The starting design was an antibody Fv set against a largely helical surface of a YhbY family RNA-binding protein from Euryarchaeota.

Target: MQEEKRLPGKIRRRMRSMGIDISPAVNIGKRGIDAAMGEIDRQLKDLGLVKVKFLKSVVGERKELAREVAMRLDAELIEVRGRTFLLFRPREGWSKYLRKLRRGTGGGSNN

Starting Fv: VH: QVQLKESGPGLVAPSQSLSITCTVSGFSLNQNEISWIRQPPGKGLEWLGVIEYGILIHYNSAFLSRLSISKDNSKSQVFLKMNSLQTDDTAIYYCVRTRGGDSDVWGAGTTVTVSS VL: DVLMTQTPLSLPVSLGDQASISCRSSQSLLYSSGENYLEWYLQKPGQSPQLLIYKASNRASGVPDRFSGSGSGTDFTLKINRVEAEDLGLYYCFQDADPSNTFGGGTKLEIK

Structure prediction before any mutation:
């Protein structure tokens, strides 16, 4: 399984910081990631930047499970933090989003 | 329910600065795009700029030197500032939640008149 | 910057006519994904603009099927199969392919 890294480090760090204030949108319980995959996909289509939480019934390999979710949904794994992980998938599609990042025009505040 | 409301100064003298506030509800600025669009009286739409996911900002290159977009997450607000106003900056100014094309939610707009 | 040229500037019609509006861009709006980042908007009198078509050919939610978009690259068309009174107003194409987005100049759909 290959982890795909498309975002510049500066953008990843900002998304990580923004993630502190994002509430989990989806829980992964004992039925595992397969049962949650559809809802995580729906949340990514709607929000683009989504936090997911592993319930206590899910033990072990949380980082590997998070990587698998990201790979299967064509999302970037921004951070794994405790029992949560933060995913990003641009609503407009990766090609357009990355072109915008490369073309980035200055002059505004990036929070 | 998703809502956006623009609040601006109404009347501004030439050469002064414009500040407009977009107050949003029903969604997070960190998870959405806010675009600024204006329409001069009797004329077409003009795209001014966007803030995406709360972190990436792009401007219409014609306005780059005098336009800035910023936000305050704690107040759920996005700000448009435009310097060096002239009479042809008179327009209705809109903030819009854009999603790259599958649905948009527009504010009602705020009219700014630039006149001595 | 991407220049968006709409024709015609004014399109007088009778109700029930088919109407066709052209939009040309100075640069391709097509991405390697196969998607064209071209939108169509309608602004009815006294209202905010509303999205009709996104990604060149997809109808936005609630838009009647008499509206259709077509084209790719630099040439795009909006068609209205049977014009109704509620369709009258200003039509704009819009590109969201370049980070500096642009509207076309507008087309007024009006009664003959």
């Amino acid at each position: 399984m290959q982890e795909e890294k498309r975002l510049p480090g500066k953008i990843r760090r900002r998304m990580r910081s923004m993630g502190i204030d994002i509430s989990p949108a989806v829980n992964i319980g004992k039925r595992g990631i397969d049962a949650a995959m559809g809802e995580i996909d729906r949340q990514l289509k709607d929000l683009g930047l989504v936090k997911v939480k592993f319930l206590k019934s899910v033990v072990g390999e949380r980082k590997e499970l998070a990587r698998e979710v990201a790979m299967r949904l064509d999302a970037e794994l921004i951070e794994v933090r405790g029992r949560t992980f933060l995913l990003f998938r641009p609503r407009e599609g990766w090609s357009k989003y990355l072109r915008k990042l490369r073309r980035g025009t200055g002059g505004g505040s990036n929070n | 329910q998703v809502q956006l409301k623009e609040s601006g100064p109404g009347l501004v003298a030439p050469s002064q600065s414009l500040s407009i506030t977009c107050t949003v509800s029903g969604f997070s600025l960190n998870q959405n795009e806010i675009s600024w669009i204006r329409q001069p009286p009797g004329k077409g739409l003009e795209w001014l700029g966007v803030i995406e996911y709360g972190i990436l900002i792009h401007y219409n290159s014609a306005f780059l030197s005098r336009l800035s977009i910023s936000k305050d997450n704690s107040k759920s607000q996005v700000f448009l500032k435009m310097n060096s106003l002239q009479t042809d900056d008179t327009a209705i100014y809109y903030c819009v939640r854009t999603r790259g094309g599958d649905s948009d939610v527009w504010g009602a707009g705020t009219t700014v008149t630039v006149s001595s | 910057d991407v220049l968006m040229t709409q024709t015609p500037l004014s399109l007088p019609v009778s109700l029930g006519d088919q109407a066709s509006i052209s939009c040309r861009s100075s640069q391709s709006l097509l991405y390697s994904s196969g998607e064209n980042y071209l939108e169509w908007y309608l602004q009815k009198p006294g209202q905010s603009p509303q999205l009709l078509i996104y990604k060149a050919s997809n109808r936005a939610s609630g838009v009647p099927d008499r509206f259709s978009g077509s084209g790719s690259g630099t040439d795009f068309t909006l068609k209205i199969n049977r014009v109704e009174a509620e369709d009258l107003g200003l039509y704009y194409c819009f590109q969201d392919a370049d980070p500096s987005n642009t509207f076309g100049g507008g087309t007024k759909l009006e009664i003959k």

All the structures and binding effects here were computed, not measured. Numbering is sequential along each chain. Binder residues are marked HC (heavy chain) or LC (light chain), and unmarked residues are the target's.

The heavy chain loops covered a hydrophobic patch around Met15, Met18 and Phe88 and reached Asp46. The light chain lay along the helix bearing Lys96, Arg99, Lys100 and Arg103.

Trial 1 combined HC Tyr53Phe in CDR-H2 with LC Tyr37Thr in CDR-L1. HC Tyr53 had touched Phe88, Arg91 and Tyr97 and hydrogen-bonded to Arg91 and Glu92, while LC Tyr37 had bonded to the Glu92 backbone and rested on Lys96. The pair was predicted to be deleterious and was dropped. The phenylalanine reached Leu47 and Leu49 and the threonine still touched Lys96, but those hydrogen bonds disappeared. Neither substitution could be blamed individually.

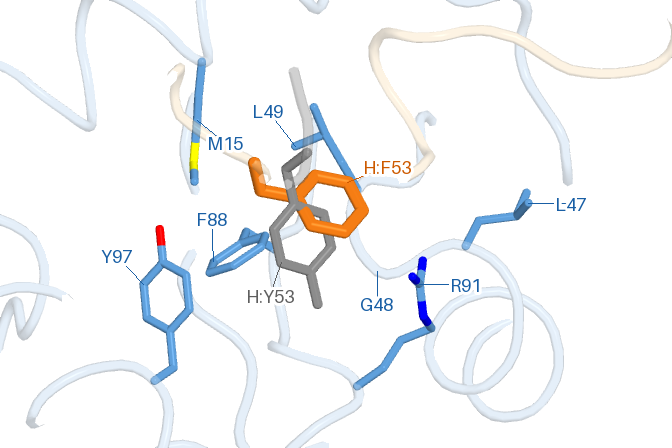
HC Tyr53Phe near Leu49, Phe88 and Arg91, with the old side chain gray, the new one orange and target residues blue. The close-ups each come from a single predicted structure, whose polar contacts are dashed; the text follows the consensus of the predictions, so the two can differ.

Trial 2 made HC Ile55Glu, replacing a CDR-H2 side chain that lay against Arg14, Met15 and Met18. It scored far below the starting design, and no reliable binding mode emerged. Losing hydrophobic cover over the methionines, with nothing to replace it, was the likely cause.

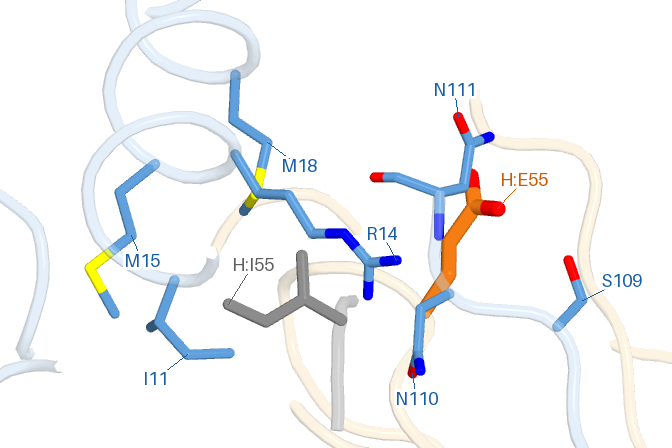
HC Ile55Glu overlaid on the earlier pose, near Arg14, Met15 and Met18.

In trial 3, LC Tyr37Gln replaced the ring contacting Glu92 and Lys96. This was predicted to be neutral and was not kept. Glutamine both touched and hydrogen-bonded to Lys96, perhaps offsetting the lost Glu92 bond.

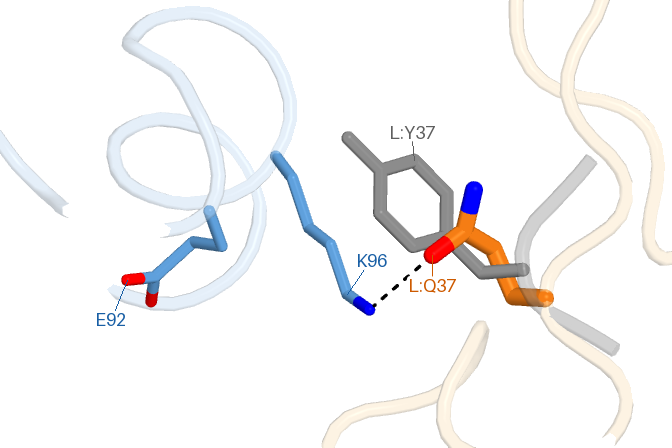
LC Tyr37Gln beside Glu92 and Lys96.

Trial 4 tried LC Ala97Gln in CDR-L3, where alanine only grazed Arg99. The modelled interface was essentially unchanged, so alanine stayed. Glutamine merely brushed Lys96 and Arg99, suggesting a peripheral position.

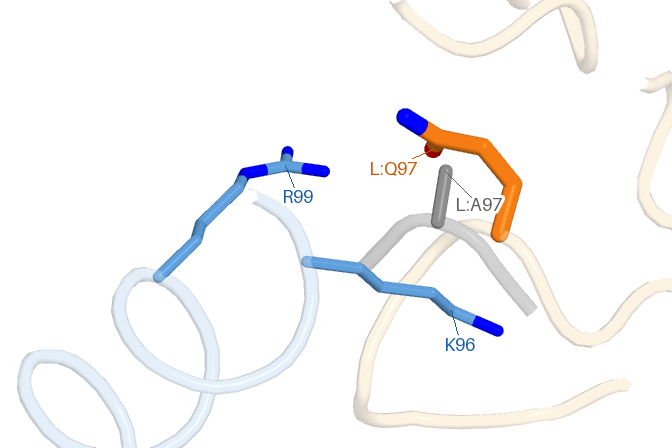
LC Ala97Gln near Lys96 and Arg99.

Trial 5 paired HC Gln31Asn with HC Tyr53Asn. The CDR-H1 glutamine had nestled against Ile22 and Leu47 and hydrogen-bonded to Leu49 and Arg91, and the tyrosine had covered Phe88, Arg91 and Tyr97. The result was computed to be strongly unfavorable, with no dependable placement of the Fv. Shortening both side chains probably removed too much of the central packing.

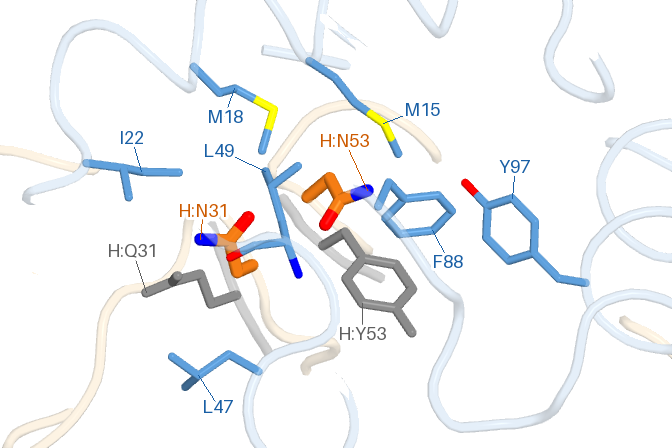
HC Gln31Asn and HC Tyr53Asn overlaid on the earlier pose, near Ile22, Leu47, Leu49 and Phe88.

Trial 6 joined HC Gly54Val, at a position without lasting target contact, to HC Ile55Glu, at the isoleucine covering the methionines. The modelled interface improved, and this became the best design so far. Valine took over Met15 and Met18 and formed a backbone hydrogen bond to Arg14, leaving the glutamate almost clear of the target. HC Tyr53 gained Met18 but lost its bonds to Arg91 and Glu92. Since the glutamate alone had fared badly, valine apparently rescued it by supplying hydrophobic cover from next door.

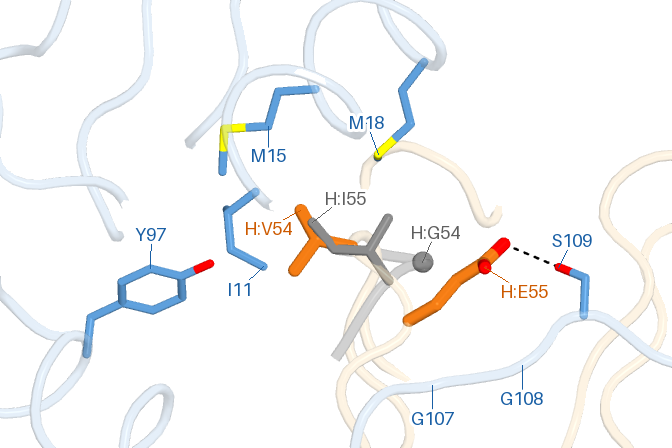
HC Gly54Val and HC Ile55Glu near Ile11, Met15 and Met18.

Trial 7 introduced LC Tyr37Asp, again at the contact with Glu92 and Lys96. It scored below the best design so far. Aspartate made a salt bridge with Lys96, but the Glu92 bond went, as did polar contacts from LC Tyr31 and LC Asp98 to Arg99. A short acid may sit less comfortably near Glu92 than the longer, uncharged glutamine did.

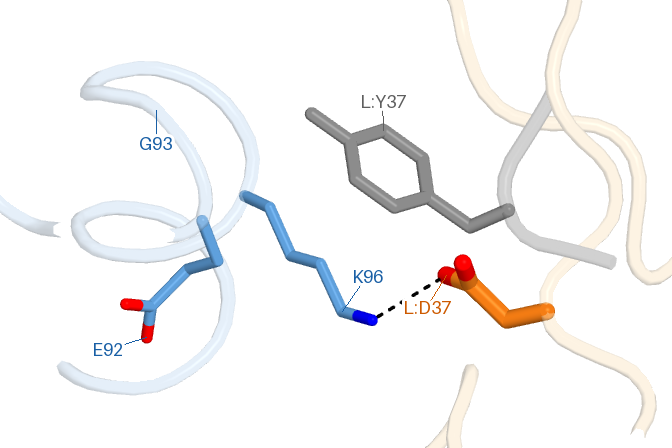
LC Tyr37Asp near Glu92, Gly93 and Lys96.

Trial 8 combined LC Asp96Ala and LC Asp98Glu in CDR-L3. The first aspartate had formed a salt bridge with Lys96, the second with Arg99 and Arg103. The pair was predicted to be neutral and was set aside. Alanine retained a backbone hydrogen bond to Lys96, and glutamate kept both arginines, so the Lys96 salt bridge looked dispensable in this combination.

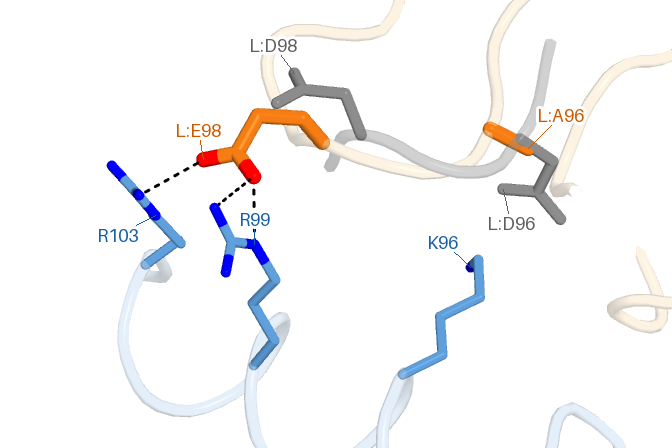
LC Asp96Ala and LC Asp98Glu facing Lys96, Arg99 and Arg103.

In trial 9, HC Glu55Val changed a residue skimming Arg14 and Ser109, and HC Leu56Arg changed one resting on Leu101. The modelled interface deteriorated, and both were discarded. Valine touched Arg14, while arginine kept Leu101 and bonded to the Tyr97 backbone. Those gains did not explain the outcome, although extra positive charge near a basic helix may have hurt.

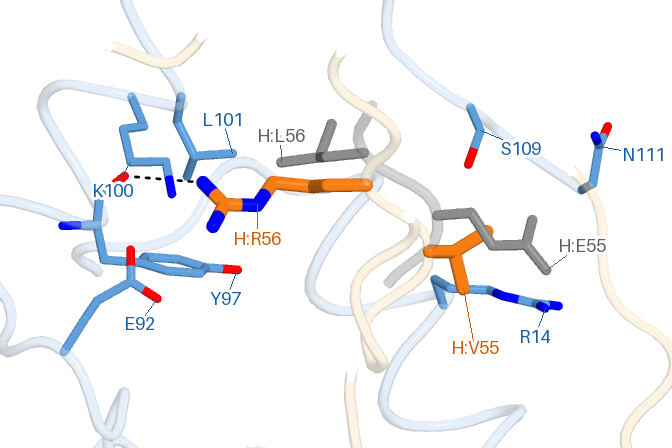
HC Glu55Val and HC Leu56Arg near Arg14, Tyr97, Lys100 and Leu101.

Trial 10 made HC Val54Ile, over the methionines, and HC Arg99His, at the CDR-H3 residue that held Asp46 by a salt bridge and a hydrogen bond to its backbone. This scored far below the best design so far. Isoleucine kept the methionines and added Tyr97 but lost the Arg14 bond, while histidine made no lasting contact. Losing Asp46 was a plausible cause, though it was not isolated.

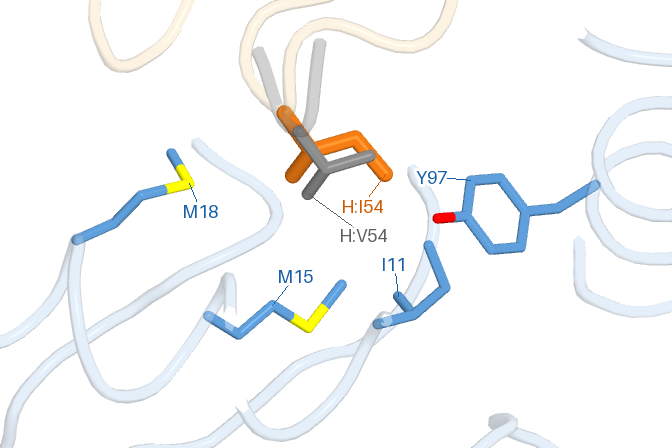
HC Val54Ile near Ile11, Met15, Met18 and Tyr97.

Trial 11 combined HC Tyr53Phe with HC His58Phe in CDR-H2. The tyrosine now lay on Met18 and Phe88, the histidine on Lys100 and Gly104. The pair was predicted to be beneficial and was carried forward. The Fv shifted, with HC Phe53 adding Met15 and Leu49 and HC Phe58 adding Arg103. Unlike in trial 1, HC Tyr53 had no hydrogen bonds to lose and LC Tyr37 was intact, so broader nonpolar packing may have come cheaply.

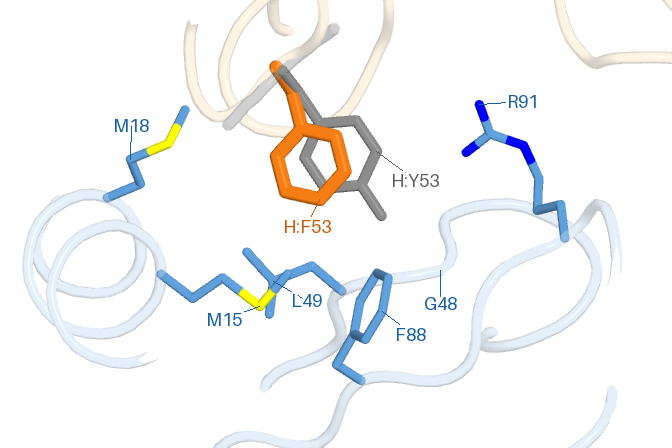
HC Tyr53Phe among Met15, Met18, Leu49 and Phe88.

Trial 12 paired HC Phe53Tyr, in that hydrophobic patch, with HC Arg99Leu, at the partner of Asp46. The combination was computed to be strongly unfavorable and was dropped. Tyrosine touched only Phe88 and Arg91, and leucine scarcely reached Asp46. Both changes probably mattered, and the result echoed the earlier loss of this arginine.

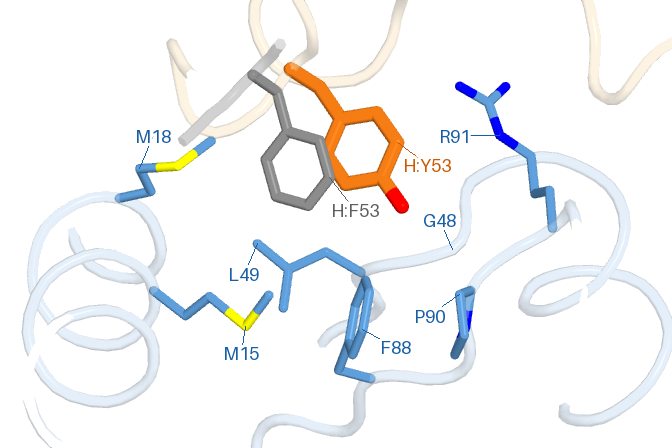
HC Phe53Tyr near Met15, Met18, Leu49, Phe88 and Arg91.

Trial 13 tested HC Asn32Gln, at a CDR-H1 residue grazing Arg91, with LC Tyr37Leu, at the contact with Glu92 and Lys96. The modelled interface deteriorated sharply, so neither was kept. Glutamine bonded to Arg91 and the Asp46 backbone, but the Fv moved and HC Arg99 lost its own bond to that backbone. Leucine touched only Lys96. Competition at Asp46 and a side chain unable to hydrogen-bond may both have contributed.

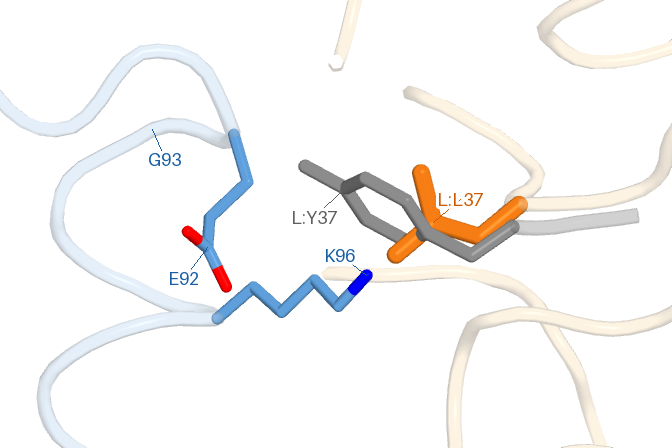
LC Tyr37Leu near Glu92, Gly93 and Lys96.

Trial 14 combined HC Leu29Trp, which had no lasting contact to give up, with LC Tyr31Glu, where the CDR-L1 ring spanned Ser95, Lys96 and Arg99. It was predicted to be strongly deleterious and was discarded. Glutamate kept Lys96 and formed a salt bridge with Arg99 but lost Ser95, and tryptophan stayed off the target. Charge may have been a poor replacement for the ring, or tryptophan may have distorted CDR-H1.

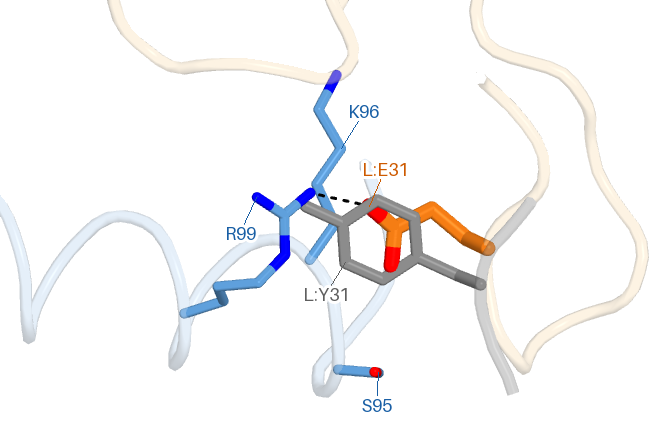
LC Tyr31Glu near Ser95, Lys96 and Arg99.

Trial 15 made HC Ser103Asn at a CDR-H3 position without lasting target contact. It scored above the best design so far and was kept. Asparagine made no contact either. HC Glu33 gained a salt bridge with Arg91 and LC Asp96 settled against Lys96, but the contacts offered no direct explanation.

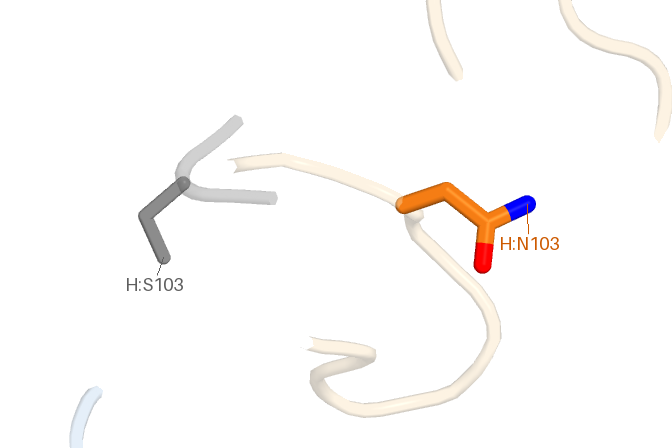
HC Ser103Asn, with the old binder overlaid on the new pose and no target residue close enough to draw.

The overall best design carried HC Tyr53Phe, Gly54Val, Ile55Glu, His58Phe and Ser103Asn, with the light chain unchanged. It scored far above the start, with a confidently modelled interface.

Final Fv: VH: QVQLKESGPGLVAPSQSLSITCTVSGFSLNQNEISWIRQPPGKGLEWLGVIEFVELIFYNSAFLSRLSISKDNSKSQVFLKMNSLQTDDTAIYYCVRTRGGDNDVWGAGTTVTVSS VL: DVLMTQTPLSLPVSLGDQASISCRSSQSLLYSSGENYLEWYLQKPGQSPQLLIYKASNRASGVPDRFSGSGSGTDFTLKINRVEAEDLGLYYCFQDADPSNTFGGGTKLEIK

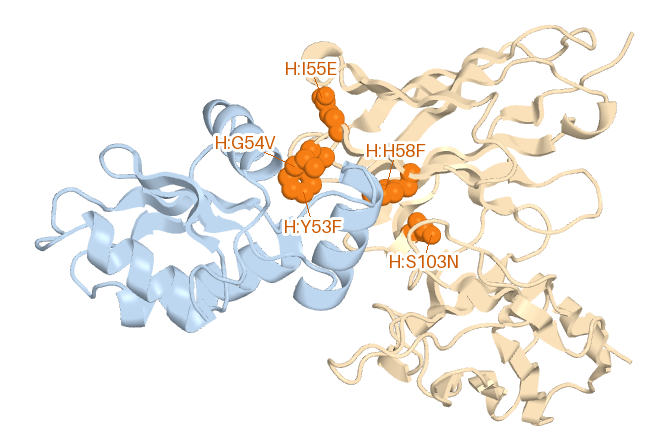
The final complex, with the target pale blue, the binder pale orange and substituted side chains as orange spheres.

For this target, the predictions favored nonpolar cover over Met15, Met18, Leu49 and Phe88, supplied by HC Phe53 and HC Val54, with HC Gln31 alongside and HC Arg99 reaching Asp46. Along the basic helix they favored rings at HC 58 and LC 31, acids at HC 52 and LC 98, and a long hydrogen-bonding side chain, tyrosine or glutamine, at LC 37. They disfavored uncovering the methionines, an acid at LC 37, and combinations that shortened HC Gln31 and HC Tyr53 or removed HC Arg99. A new salt bridge did not by itself make a replacement for a well-packed tyrosine favorable.